Q: The target is the core-binding (CB) domain-containing protein from Brevibacillus.

Target sequence: MVEAQNALNKGTYIEPSKMTYIDFMHNWLEDKKTTVKARTLEFYSFLVERHILPTIGGMELSKITSRDIQSLYNSLKEAGNLSDENIRKVHTIINDSLDKAFRWEMIAKNPASLVDSPKVSRKEIVVWDENEIQQF

Starting minibinder: GRMTEEEFARKVIEALRRLAPESLKRLRLVSSVDDSIRFEALNPKTGEPASIYYWYRVDGAPAVYDVQDKDGRELAIEEELEEAIRALQ

Co-folded model of the target and the binder:
Amino acid sequence: MVEAQNALNKGTYIEPSKMTYIDFMHNWLEDKKTTVKARTLEFYSFLVERHILPTIGGMELSKITSRDIQSLYNSLKEAGNLSDENIRKVHTIINDSLDKAFRWEMIAKNPASLVDSPKVSRKEIVVWDENEIQQF
Amino acid sequence: GRMTEEEFARKVIEALRRLAPESLKRLRLVSSVDDSIRFEALNPKTGEPASIYYWYRVDGAPAVYDVQDKDGRELAIEEELEEAIRALQ
């Protein structure tokens, strides 16, 4: 009884993280240094510092909601400074970082996992067959 | 400056022909905006689409290249296109 109750409690109980998202993301970027080259790290840092952290960086990890993330995407879209493709990349970064926080048990759920990537307008789809490709 | 769609297409096709020729089988232009060009190609490991991105920086920072699986998960992001395309080998 007690052991089963403790296992159930342990399986459903995750202590909230007190770390802010900005502190977490700086650690996330430090980890990226070991897997990507400097130019690639600069690209990540550009999106993180300029477009992600100003809105949600000051929040505790455990308090970031899916609505907060959706509101960030809507604001980026309305501001017009990023394309839909770059906002889609912003979503990938947030989702990947918060998935790491979830896997490390710093948060109970990944709130970005329930947020869809922003839709991307498409002008025209070009399908190239092998003959067309060989013309290049 | 920003590559044109045609310039990026030529680079993608050349790299795929050498490094991952099966990926050419469903190559298509999906998106072209000021700061990126995205092609989709066959991921031969999964049989699903993969995205091949050129990320252009209007602020003058150098471009990067990014290959993602069908779910948007990053398979590689590199300073050179051929390095990113090796993710499809």

A: All structures here are computed, and every binding outcome is judged from those models rather than measured.

Q: What does D66Q do in the binder's fourth strand?

A: Predicted binding is greatly reduced. D66 forms a salt bridge with target K89, and with glutamine the model finds no reliable binding arrangement. The neutral amide probably cannot replace the negative charge facing that lysine.

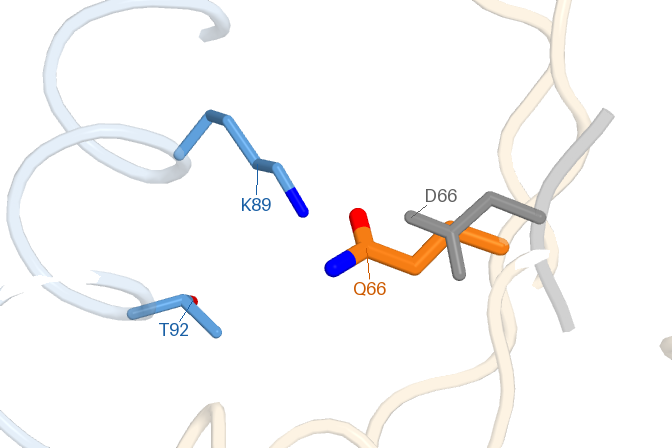
D66Q with target K89 and T92, showing the old side chain in gray, the new in orange and target residues in blue. In every panel, a dashed line is a polar contact in that particular model; a bond that most other predictions lack is treated as absent in the text.

Q: And V64S, on the same strand?

A: Predicted affinity falls sharply. The valine rests against target R39 and F43, while the serine variant cannot be placed with confidence. A small polar group likely covers the aromatic ring poorly.

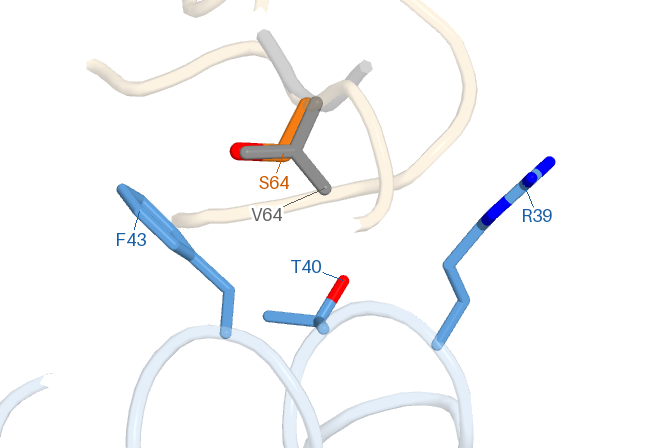
V64S with target R39, T40 and F43.

Q: How does S31F fare in the first strand?

A: It is predicted to impair binding. S31 hydrogen-bonds to target E85 and lies against it. Phenylalanine has no hydroxyl for that bond and may crowd the site, though the modelled complex is too uncertain to tell.

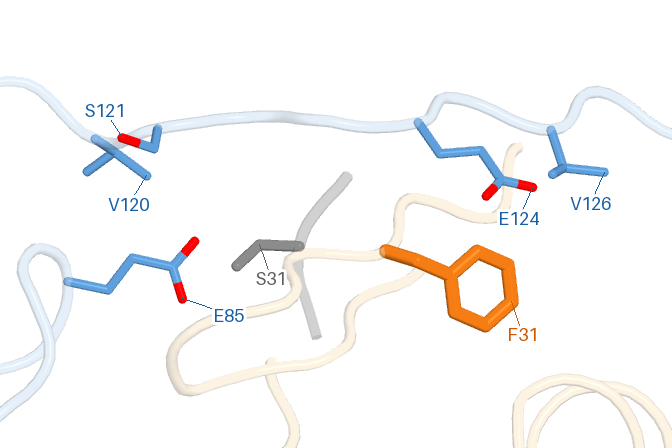
S31F with target E85, V120, S121, E124 and V126.

Q: What about L29I, two residues earlier?

A: This is computed to be highly unfavorable. L29 pairs through its backbone with target V126, and no dependable complex emerges with isoleucine. Since both residues offer the same backbone groups, side-chain shape may be what matters.

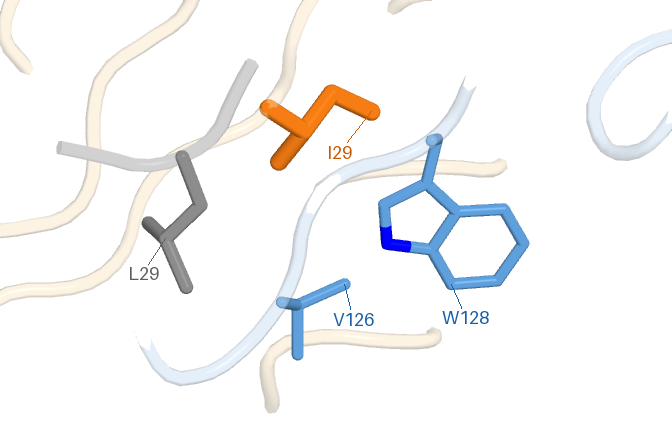
L29I with target V126 and W128.

Q: What comes of E79D, in a binder loop?

A: Predicted binding is improved. Glutamate lies against target K37 and R39 and hydrogen-bonds to the R39 backbone. Aspartate stays against both, bonds to R39 through its own backbone, and adds bonds to the side chain and backbone of target T40. Binder A63 also gains a backbone bond to R39, and binder L29 settles against target V126. The shorter acid seems to fit the start of this target helix better. E79D enters the parent sequence.

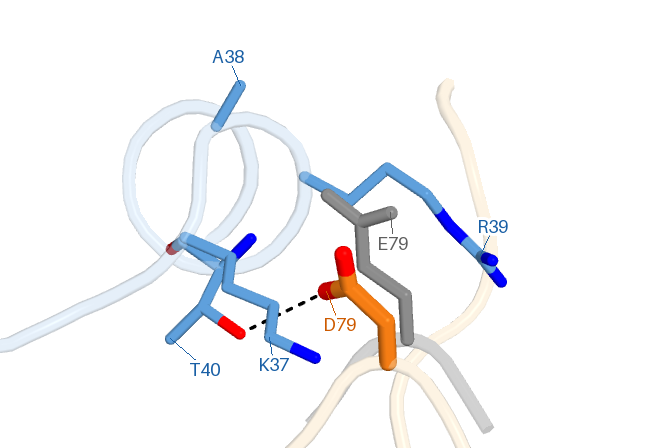
E79D with target K37, A38, R39 and T40.

Q: The next round is I13Y, in the first helix.

A: Predicted binding is essentially unchanged. Isoleucine touches target W128, I133 and F136, whereas tyrosine meets E130, I133 and Q134, hydrogen-bonding to Q134. Two salt bridges appear elsewhere, but binder R17 loses its bonds to the target backbone. Gains and losses may cancel, and I13 stays.

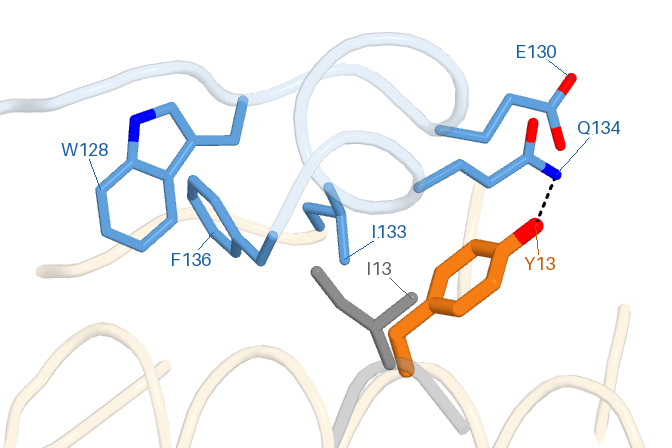
I13Y with target W128, E130, I133, Q134 and F136.

Q: What follows from R38N in the second strand?

A: The design is far less likely to bind, by the model. Arginine forms a salt bridge with target E85, despite the like charge of target R88 nearby. Asparagine makes no lasting contact, and binder V33 and D35 lose some contacts with target S83 and N86. The long, positive side chain appears to anchor this region.

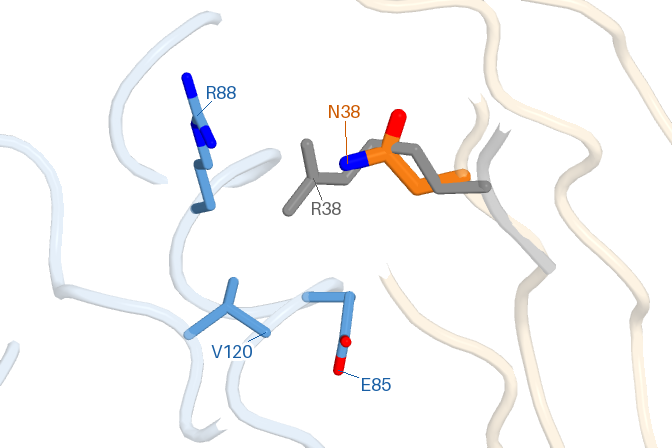
R38N with target E85, R88 and V120.

Q: And P62M, in the loop before the fourth strand?

A: Predicted affinity falls. Proline sits against target R39 and E42, and methionine keeps both while also reaching F43. Those contacts do not explain the drop, but proline's rigidity may help shape the loop.

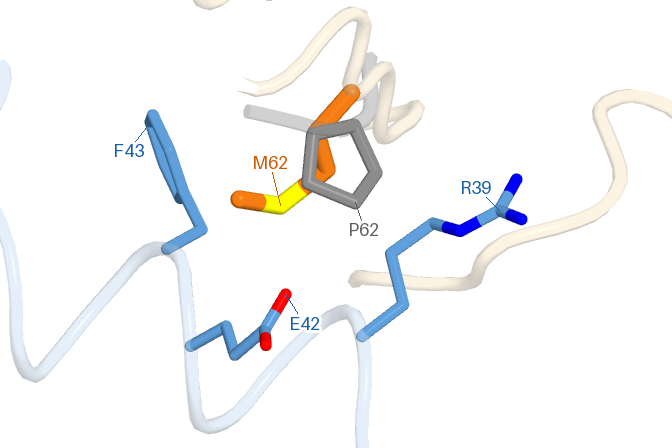
P62M with target R39, E42 and F43.

Q: What does Q68M do in the fourth strand?

A: It is predicted to improve binding. Glutamine only grazes target K89, and methionine lightly brushes K89 and T92, while binder V33 loses its packing against target S83. A nonpolar chain may suit this edge, but such faint contacts leave the cause unclear. Q68M is carried forward.

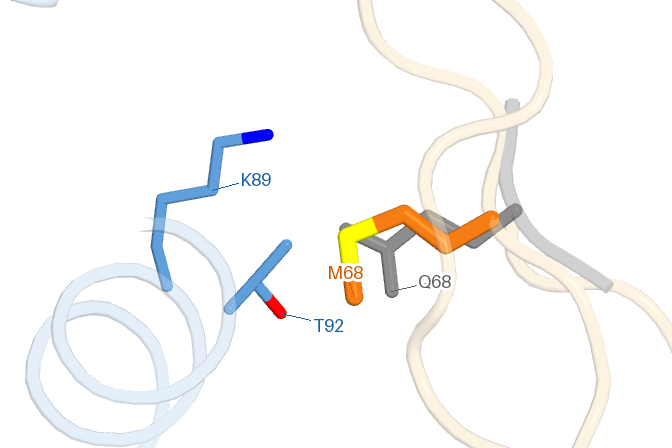
Q68M with target K89 and T92.

Q: Back at binder position 66, what about D66Y?

A: Predicted binding is severely reduced. Tyrosine cannot form aspartate's salt bridge with target K89, and no trustworthy arrangement is found. Like glutamine, it is uncharged, which suggests that the acid itself matters.

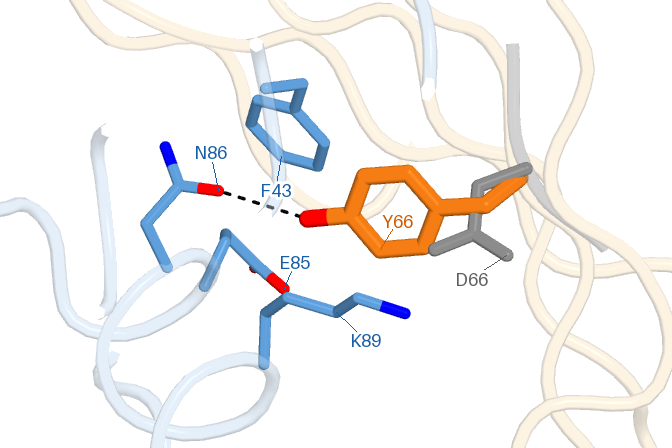
D66Y with target F43, E85, N86 and K89.

Q: How does S32P fare in the first strand?

A: The substitution is computed to be unfavorable. Serine has no consistent target contact, and proline just skims target I125. Although two contacts appear elsewhere, binder S31 lets go of target E85 and binder R38 stops packing against it. Proline restricts the backbone and lacks an amide hydrogen, so it may distort the strand.

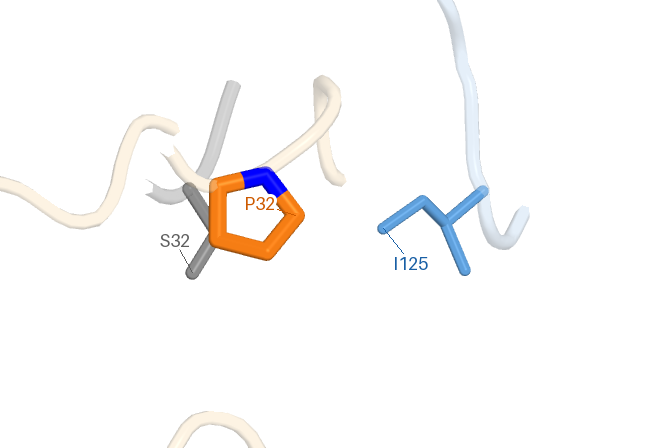
S32P with target I125.

Q: And W55F, in the third strand?

A: Predicted binding is reduced. Both rings lie against target F43, E85, N86 and K89, so the partners alone give no explanation. Tryptophan's broader surface may fill the space between them more completely.

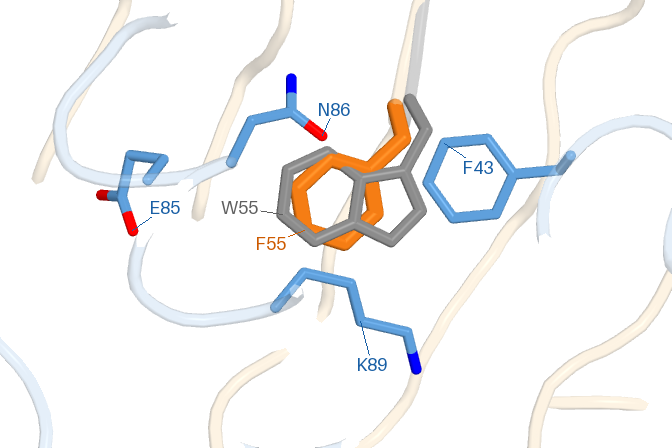
W55F with target F43, E85, N86 and K89.

Q: What happens with I85L, in the binder's third helix?

A: Predicted affinity rises. Neither residue makes lasting contact with the target. Elsewhere, binder D79 gains a salt bridge and another hydrogen bond with target R39, while binder Y53 loses its bond to target R88. The effect is presumably indirect, perhaps because leucine suits a helix better or repacks the binder. I85L joins the parent sequence.

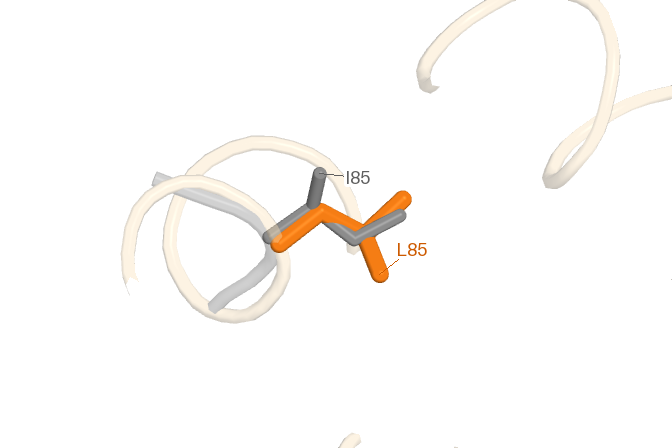
I85L, with no target residue near enough to be drawn.

Q: What does V33A do in the first strand?

A: It is computed to be about neutral. Valine, which in the current parent sequence again rests on target S83, gives way to an alanine that hardly reaches it. Binder D35 now packs there, perhaps compensating, and other contacts come and go. V33 is kept.

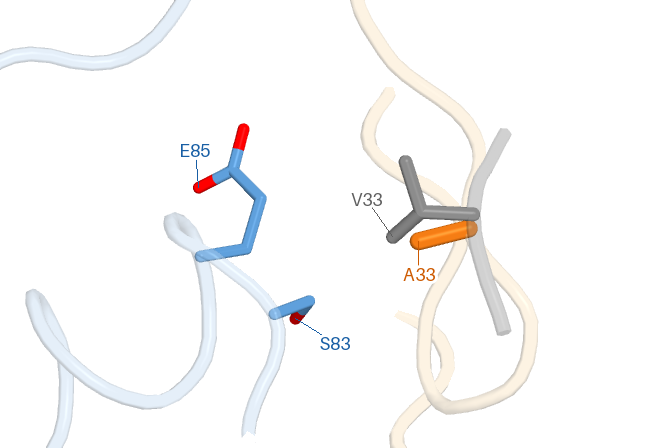
V33A with target S83 and E85.

Q: And S32R, next door?

A: Predicted affinity stays about level. Serine now grazes target I125, and so does arginine, while binder D79 loses its salt bridge to target R39. Together with the proline result, this suggests that backbone geometry matters more here than side-chain size. S32 remains.

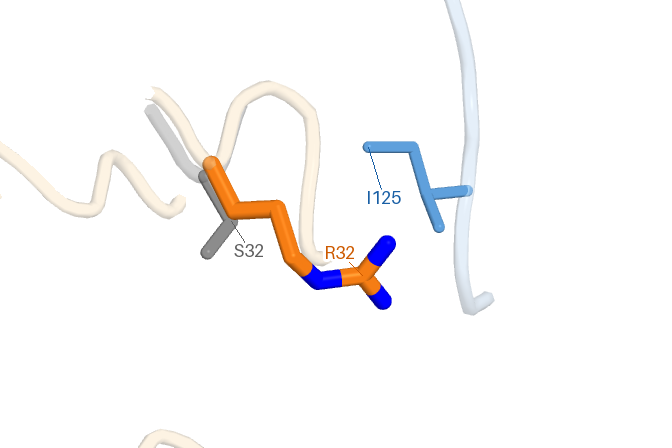
S32R with target I125.

Q: What about L29F, on the same strand?

A: The design is less likely to bind, by the model. Leucine at this stage pairs with the backbone of target I125 and V126 and packs against both and W128. Phenylalanine loses the pairing and only skims target residues 125 to 128, and binder V64 and D79 lose contacts too. As with isoleucine, a different shape seems to fit this site poorly.

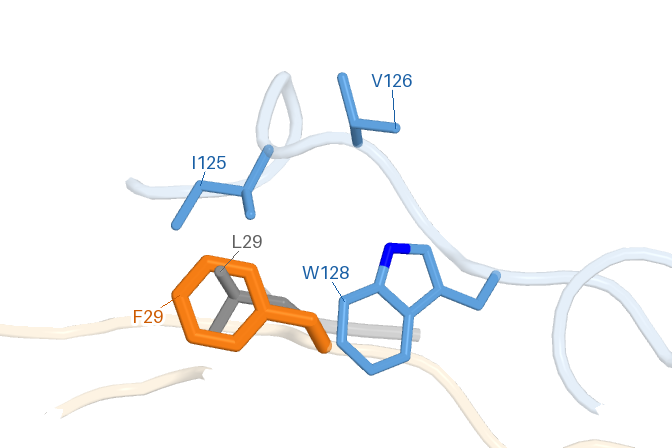
L29F with target I125, V126 and W128.

Q: Which design comes out best overall?

A: The one carrying E79D, Q68M and I85L. Its predicted binding is greatly improved over the start, and its interface is modelled with confidence.

Best sequence: GRMTEEEFARKVIEALRRLAPESLKRLRLVSSVDDSIRFEALNPKTGEPASIYYWYRVDGAPAVYDVMDKDGRELAIEDELEEALRALQ

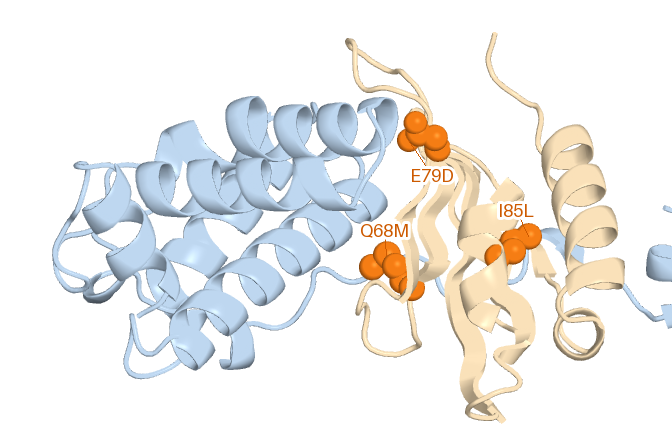
The final complex, with the target in pale blue, the binder in pale orange and side chains that differ from the start as orange spheres.

Q: What does this target want from a binder?

A: The predictions favor matched polar partners: aspartate at binder position 66 for target K89, and arginine at 38 and serine at 31 for target E85. At binder position 79, they prefer aspartate to glutamate beside target R39 and T40.

They also favor well-fitted nonpolar groups, with binder W55, V64 and P62 around target F43, and binder L29 along target residues 125 to 128, where the backbones pair. The binder's first helix covers target W128, I133 and F136. Binder M68 and L85 are favored for less certain reasons, while positions 13, 32 and 33 allow some variation.

The substitutions to avoid, by the model, are those that remove the charge at binder position 38 or 66, shrink 55 or 64, reshape 29, put a bulky ring at 31, replace the proline at 62 or introduce one at 32.